# Designing a minibinder against a DUF6036 domain-containing protein

The target is a DUF6036 domain-containing protein from Lachnospiraceae.

Target sequence: MGHSVDDEYLNRENIEEYLDALANQIKEQRIGNHRILIVGGAAMALKYADGRSTVDVDICFREQNNLYKCCQQVSLQFNLPDDWINADVMHSDSFSYALFENAKLYKTFKNVLEVYIVDDLDLYCMKLVSFMPKDVQDTEALAASLKANGISAKDVHDNFIRLYGDEYYLLNDDRKIRFMELQFK

Starting binder: MRRRRRRRRRRRGFRRRRRRYREEVRRPWRRRGGNWSEEMLDALDDLAEDWTDEELEEFLSLFQ

Here is the predicted structure of the unmutated complex.
Amino acid sequence: MGHSVDDEYLNRENIEEYLDALANQIKEQRIGNHRILIVGGAAMALKYADGRSTVDVDICFREQNNLYKCCQQVSLQFNLPDDWINADVMHSDSFSYALFENAKLYKTFKNVLEVYIVDDLDLYCMKLVSFMPKDVQDTEALAASLKANGISAKDVHDNFIRLYGDEYYLLNDDRKIRFMELQFK
Amino acid sequence: MRRRRRRRRRRRGFRRRRRRYREEVRRPWRRRGGNWSEEMLDALDDLAEDWTDEELEEFLSLFQ
Repeated sequence: MGHSVDDEYLNRENIEEYLDALANQIKEQRIGNHRILIVGGAAMALKYADGRSTVDVDICFREQNNLYKCCQQVSLQFNLPDDWINADVMHSDSFSYALFENAKLYKTFKNVLEVYIVDDLDLYCMKLVSFMPKDVQDTEALAASLKANGISAKDVHDNFIRLYGDEYYLLNDDRKIRFMELQFK
Repeated sequence: MRRRRRRRRRRRGFRRRRRRYREEVRRPWRRRGGNWSEEMLDALDDLAEDWTDEELEEFLSLFQ
């Protein structure tokens, strides 16, 4: 079952509101501190103040995560889809534990929920691996920012190797390489 | 769940898809004075070849 653009109800403001509510639930249920890494469209929405939206908050975590009941309480509180926040990306071809190496702290909510956001170069690579329709615009924005910071096509290539190693063959599509090289020209 | 698995699309829709891309993306983009080069548009056309009809419709809706 796919998502449509018309279903994209999450933006920077309500993502923060829902994460704050999640932190309240973590405190109330006394499940200890949690750290999550936001990727995907939610990461784009938090990085860019241009009105971006998404259908869910894609997260990764390194430690075993006890958040399920807290996430469901937030869903009930705000009448959100059950999967408004989920870790499905950790089972995808774009996921790598190396993503945590360059993650940047975005905000800590209520002293219990540390929210990290994926590095721009890592996010670019993830999107090129999956490369869906919305990724055209997202990679354009990321590439513009990365180039402004001195990142070259070679740096992107080296970063693919850092993230995926031998799994780099999943991206060994000359069309994707050509597209990336053109974006970084 | 993952947004896209490693799916292979049938090539039988190739000519129909290239025609849709030309008429619905390339032509309108040029008419609006878009700043992508012809090389970039060609590279994107090649990548879009693997999209399903639904994914192509999603892409086209972003240009509305």

All structures and binding effects here are computed predictions, and only experiments could confirm them.

## Step 1

What does L47I do in the binder's second helix?

It underperforms the starting design in silico. Leu47 nestles among the target's Phe131, Arg175, Lys176 and Phe179, whereas the isoleucine variant cannot be placed reliably. Isoleucine is just as greasy but branches nearer the backbone, so shape probably matters here. The starting design remains the running best.

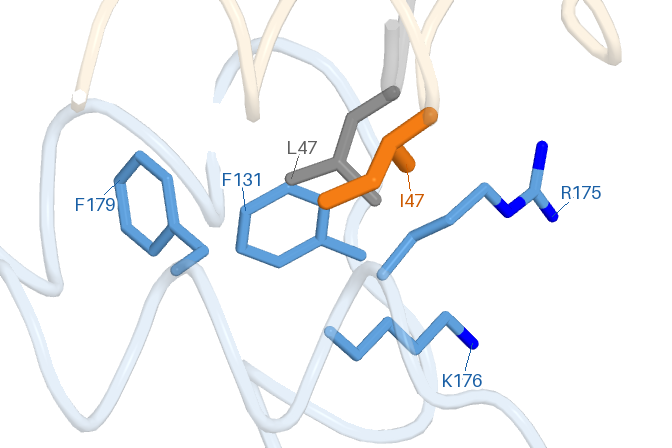
L47I beside the target's Phe131, Arg175, Lys176 and Phe179, with the old side chain gray, the new one orange and target residues blue. Only one of the repeated predictions is pictured each time, with dashes for its possible hydrogen bonds; the text goes by what most predictions agree on, which may be fewer bonds.

## Step 2

How does R5N, in the binder's N-terminal tail, fare?

The swap is predicted to be neutral and is not kept. The binder repositions, but neither Arg5 nor Asn5 holds on to the target, suggesting that this charge contributes little.

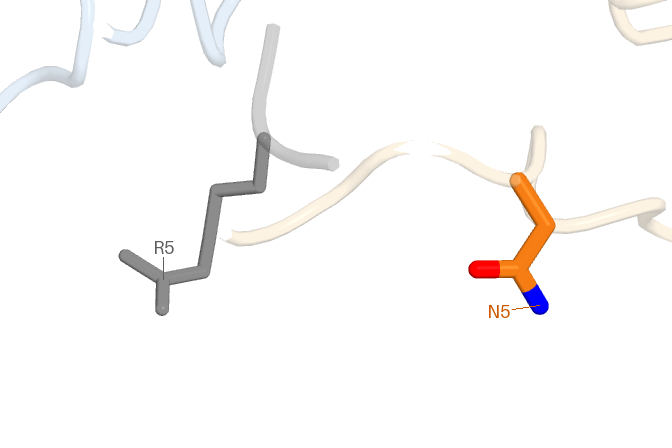
R5N, with the old binder laid onto the new pose and no target residue near enough to draw.

## Step 3

What follows from E39K/L47F/E49D/E58L?

The combination is predicted to be strongly deleterious, leaving the binding mode uncertain. It reverses the charge of Glu39, which pairs with the target's Lys185, and puts a bulky ring in Leu47's place. It also changes Glu49, which grazes the target's Arg175, and Glu58, which rests on its Pro133. No single swap can be blamed.

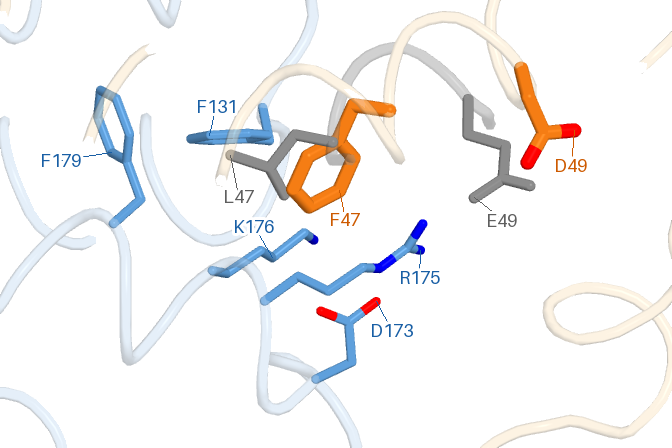
L47F and E49D near the target's Phe131, Asp173, Arg175, Lys176 and Phe179.

## Step 4

How does D50T/E58L compare with the running best?

It is far inferior by the score, with no dependable placement on the target. Binder Asp50 forms a salt bridge with the target's Arg175, despite lying near its like-charged Asp173, and threonine cannot supply that charge. Leucine also replaces Glu58 beside the target's Pro133, so either swap could be responsible.

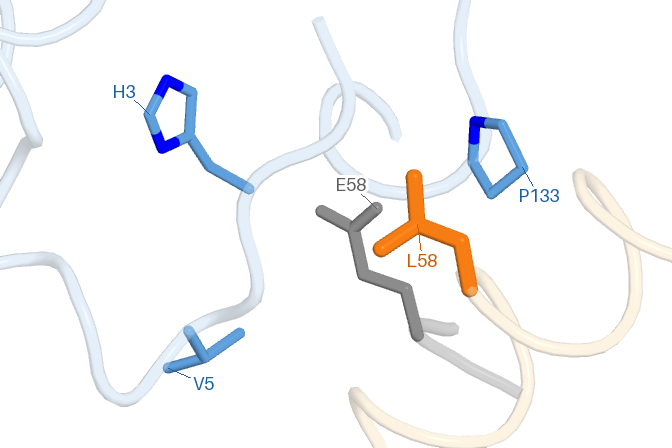
E58L with the target's His3, Val5 and Pro133.

## Step 5

What is the effect of R2H/R6H/W36H/L47D?

These swaps are predicted to destabilize the complex severely, and no clear binding mode emerges. Binder Arg2 and Arg6 have no lasting contacts to lose. Trp36, however, lies against the target's Val136 and hydrogen-bonds to its Glu140. Shrinking that ring while putting a charge in Leu47's hydrophobic site plausibly costs the most.

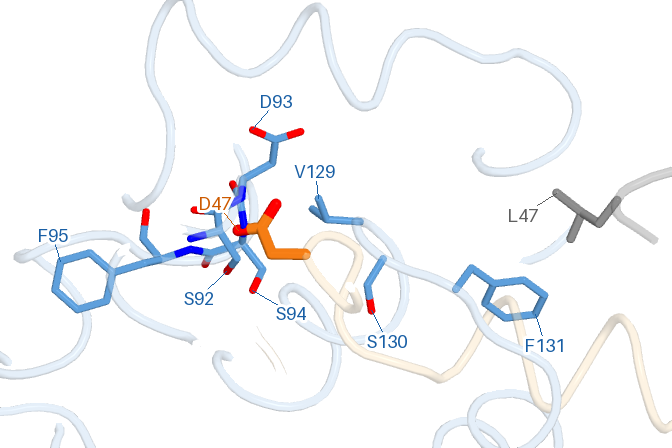
L47D, with the variant laid onto the earlier pose, near target residues including Ser92, Phe95, Val129 and Phe131.

## Step 6

What happens with L47D/F59H?

The pair underperforms badly in silico and cannot be positioned with confidence. Binder Leu47 touches the target's Phe131 and Phe179, while Phe59, in the third helix, covers its Pro133 and Val136. Both replacements are more polar, and burying them would probably mean shedding water for little return.

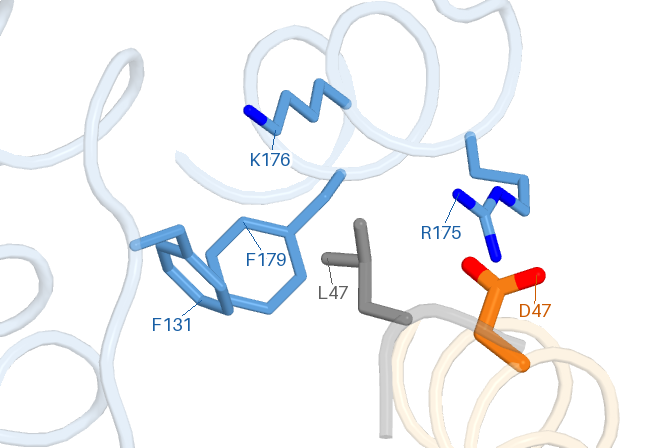
L47D, with the variant laid onto the earlier pose, among the target's Phe131, Arg175, Lys176 and Phe179.

## Step 7

Where does M1R/M40V leave the design?

It is far inferior by the score, and its placement is unresolved. Binder Met1 only brushes the target's Asn86 and Asp88, but Met40 reaches from the second helix to its Phe179, Leu182 and Gln183. Short, branched valine may lack that reach, although the pair does not isolate its effect.

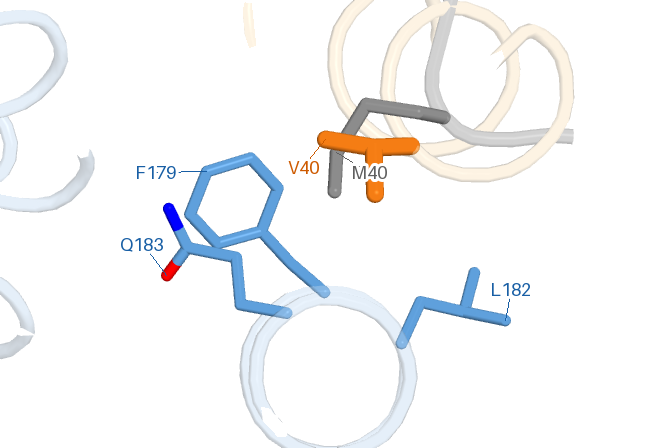
M40V facing the target's Phe179, Leu182 and Gln183.

## Step 8

How does the binder respond to M1H/A43D/E55W/S61Y?

The predicted effect is highly deleterious, with no trustworthy pose. Binder Met1 and Ser61 contribute little contact. Ala43 sits against the target's Arg178 and Phe179, where aspartate may be hard to accommodate despite the nearby positive charge. Tryptophan could also crowd the target's Met132 and Pro133, which Glu55 touches. These possibilities cannot be separated.

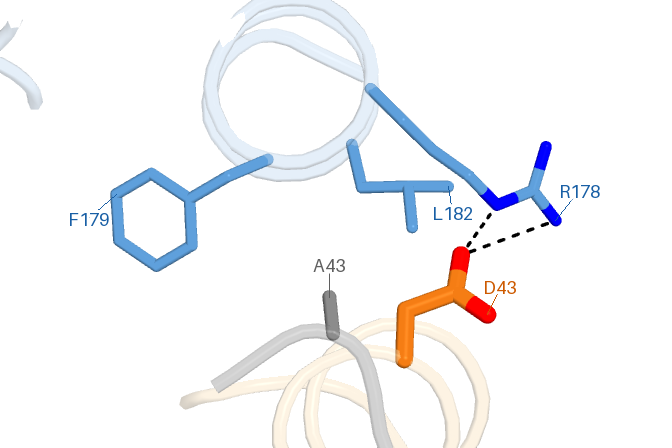
A43D beside the target's Arg178, Phe179 and Leu182.

## Step 9

What does R4Y do in the tail?

It performs on a par with the running best in silico and is set aside. Binder Arg4 skims the target's Met132, while Tyr4 finds no steady partner as the binder settles differently. So light a contact appears dispensable.

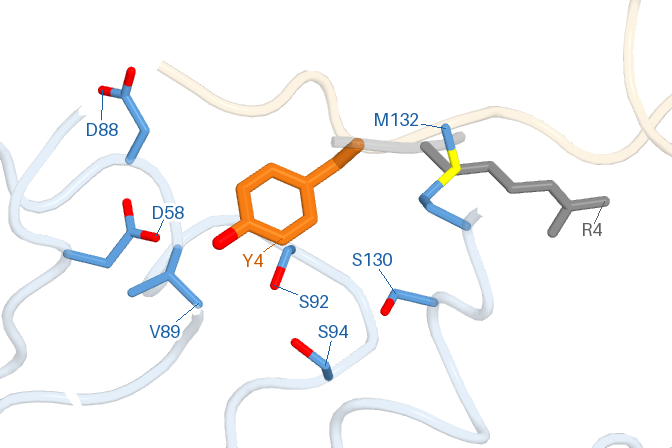
R4Y with target residues including Asp58, Val89, Ser92 and Met132.

## Step 10

How does M1I/L62V, with a swap near each end of the binder, fare?

It is predicted to destabilize the complex. Binder Leu62 rests against the target's Val5 and Lys134, but in the altered pose the shorter valine only grazes Val5 and Gln137. Ile1 also loses Met1's faint contacts. Reduced packing at position 62 is the likelier cause, though it is not tested alone.

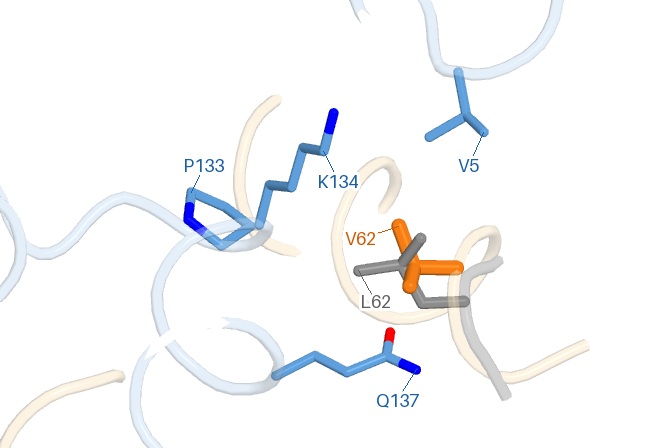
L62V near the target's Val5, Pro133, Lys134 and Gln137.

## Step 11

What comes of M40I/A43W in the second helix?

This variant falls far below the running best by the score, and its binding mode is unclear. Binder Met40 and Ala43 both meet the target's Phe179. Isoleucine is less flexible than methionine, and tryptophan needs much more room than alanine, so either could keep the helix from seating.

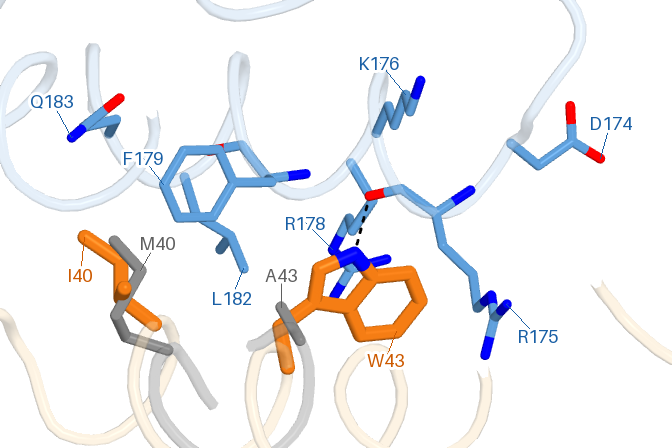
A43W and M40I with target residues including Arg178, Phe179, Leu182 and Gln183.

## Step 12

What is the result of R3K/R4Y/R5N/F63A?

It outperforms the starting design in silico and becomes the running best. None of the new side chains holds a steady target contact. Instead the binder resettles, bringing Trp36 against the target's Phe179 and Leu62 against its Pro133, which may explain the gain. R4Y and R5N were each neutral alone, but that does not identify which swap or combination helps.

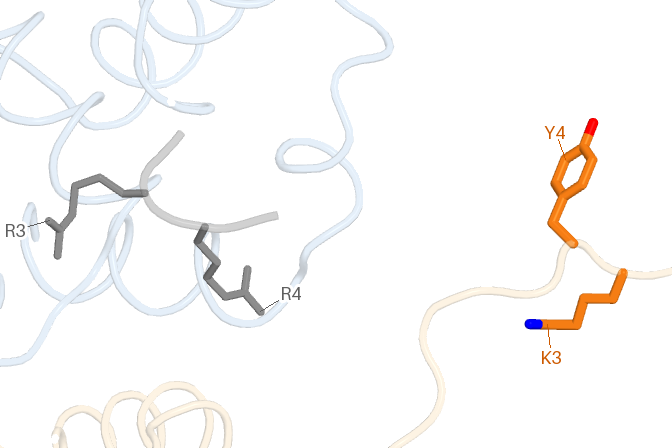
R4Y and R3K, with the old binder laid onto the new pose and no target residue within drawing range.

## Step 13

How does D46K, in the second helix, affect the design?

The swap is predicted to be deleterious and is dropped. Binder Lys46 retains Asp46's packing and backbone hydrogen bond with the target's Arg175, but loses the salt bridge to Arg178. As the binder moves, its Glu39 pairs with Arg178 and its Tyr4 meets the target's Val89 and Ser92, without making up the difference. A positive charge seems ill suited beside these arginines.

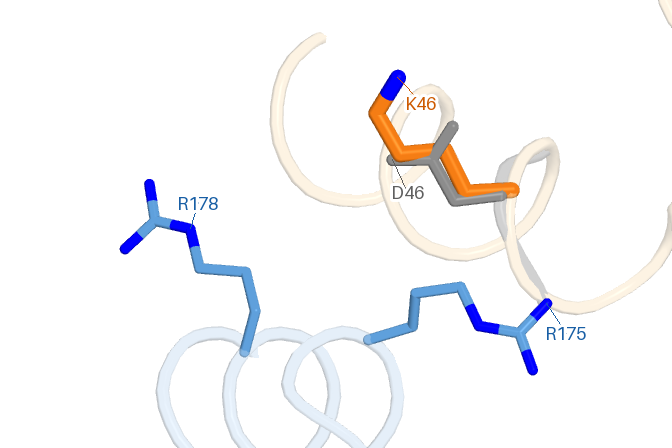
D46K next to the target's Arg175 and Arg178.

## Step 14

What does R7Y/L47Y bring?

It underperforms by a wide margin in silico, with no reliable placement. Binder Arg7 has no lasting target contact, so suspicion falls on putting a large ring and a hydroxyl in Leu47's site between the target's Phe131 and Phe179. That inference fits the isoleucine, phenylalanine and aspartate variants, though only isoleucine was tested alone.

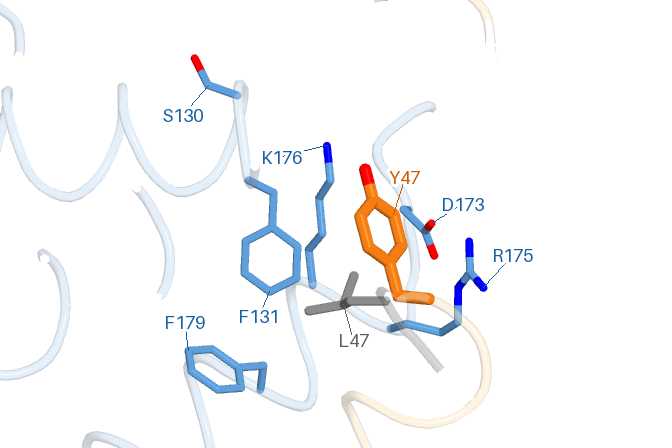
L47Y among target residues including Phe131, Arg175, Lys176 and Phe179.

## Step 15

What happens when F59L is made in the third helix?

The swap is predicted to stabilize the complex and joins the running best. Binder Leu59 keeps Phe59's contact with the target's Val136 but not with Pro133. In the adjusted pose, binder Lys3 forms salt bridges with the target's Asp56 and Asp58, and Tyr4 leans on Asp58.

There are losses too: binder Trp36 no longer packs against the target's Glu140, and the target's Phe131 loses its contact with Leu44 and its backbone hydrogen bond with Trp51. A smaller hydrophobic side chain may seat better, but these mixed changes do not settle why.

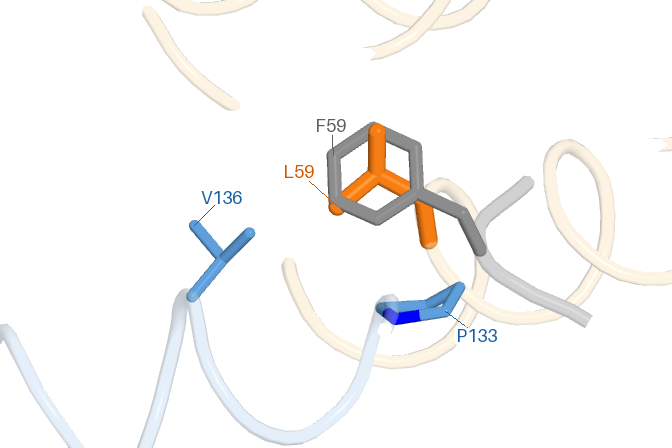
F59L beside the target's Pro133 and Val136.

## Step 16

How does E55D compare?

Its predicted effect is neutral, so Glu55 stays. The shorter Asp55 still touches the target's Pro133 but no longer reaches Met132. The binder also moves, releasing Lys3 and Tyr4 from the target's Asp56 and Asp58, which suggests that those tail contacts matter little.

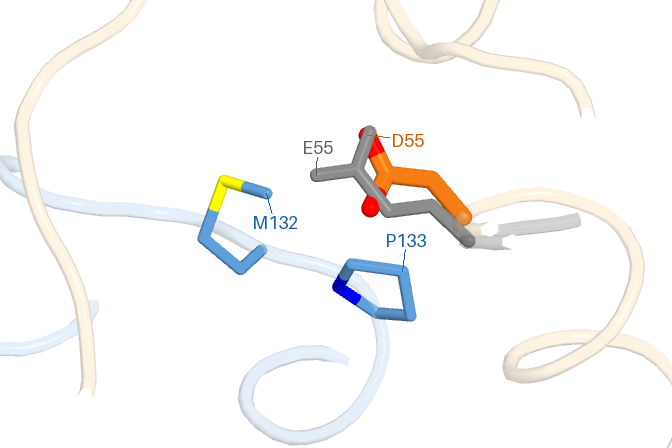
E55D with the target's Met132 and Pro133.

## Step 17

What follows from R6K/R32Q/M40Y/L44D?

The set is predicted to destabilize the complex greatly, leaving no credible pose. Binder Arg6 has no steady partner, but glutamine cannot reproduce Arg32's salt bridge with the target's Glu140. Tyrosine adds a rigid ring at Met40's site, and aspartate puts a charge where Leu44 meets the target's Val136 and Phe179. Any of these could contribute.

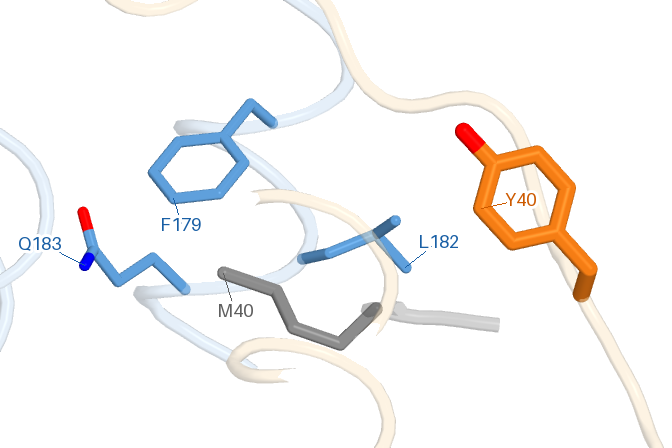
M40Y, with the variant laid onto the earlier pose, near the target's Phe179, Leu182 and Gln183.

## Step 18

What does P28A/N35S do in the first helix and the loop after it?

The pair is superior by the score and is carried forward. Binder Asn35 lightly touches the target's Lys147 and Gln183, while Ser35, Pro28 and Ala28 make no steady contact. Leu59 gains contact with the target's Pro133, and the tail lets go of its Asp56 and Asp58. Alanine suits a helix better than proline, so the benefit may be structural, but neither swap is isolated.

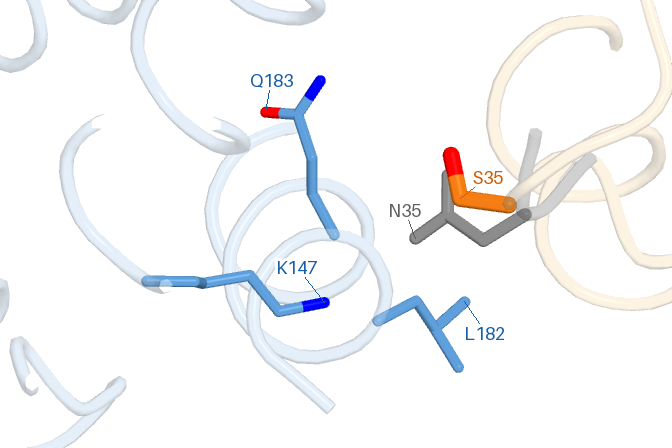
N35S near the target's Lys147, Leu182 and Gln183.

## The resulting design

The overall best carries R3K/R4Y/R5N/P28A/N35S/F59L/F63A. It far outperforms the starting design in silico, and its interface is predicted with confidence.

Final binder: MRKYNRRRRRRRGFRRRRRRYREEVRRAWRRRGGSWSEEMLDALDDLAEDWTDEELEELLSLAQ

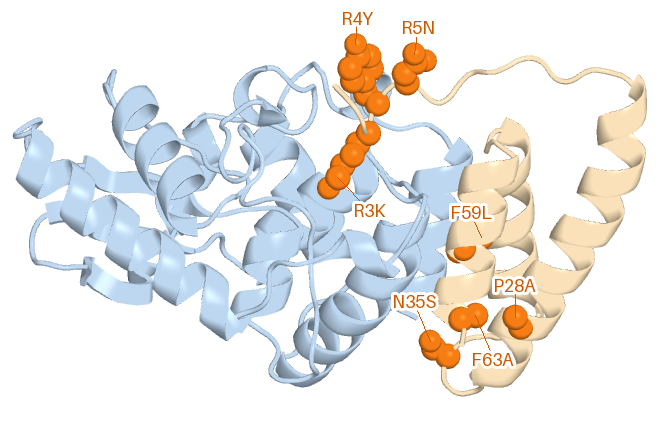
The whole final complex, with the target pale blue, the binder pale orange and side chains that differ from the start shown as orange spheres.

## What the target wants from a binder

The predictions favor close hydrophobic packing over the target's Phe131, Pro133, Val136, Phe179 and Leu182. On the binder's second helix, that means flexible Met40, small Ala43, and leucines at 44 and 47. The evidence is clearest for Leu47, where even isoleucine underperforms; the others were changed only in combinations.

Binder Trp29, Trp36 and Trp51 add broad aromatic surfaces, with Trp36 also hydrogen-bonding to the target's Glu140. On the third helix, leucine is favored over phenylalanine at 59, and Leu62 covers the target's Pro133 and Lys134. Position 55 tolerates either acidic residue.

Around this core, the predictions favor complementary charges: binder Asp46 and Asp50 opposite the target's Arg178 and Arg175, and binder Arg32 opposite its Glu140. They disfavor lysine at 46, and variants that put charge, large rings or branching near the backbone into the second helix's hydrophobic face. The tail's contacts come and go, so the computed gains are best pursued through changes that leave this core intact.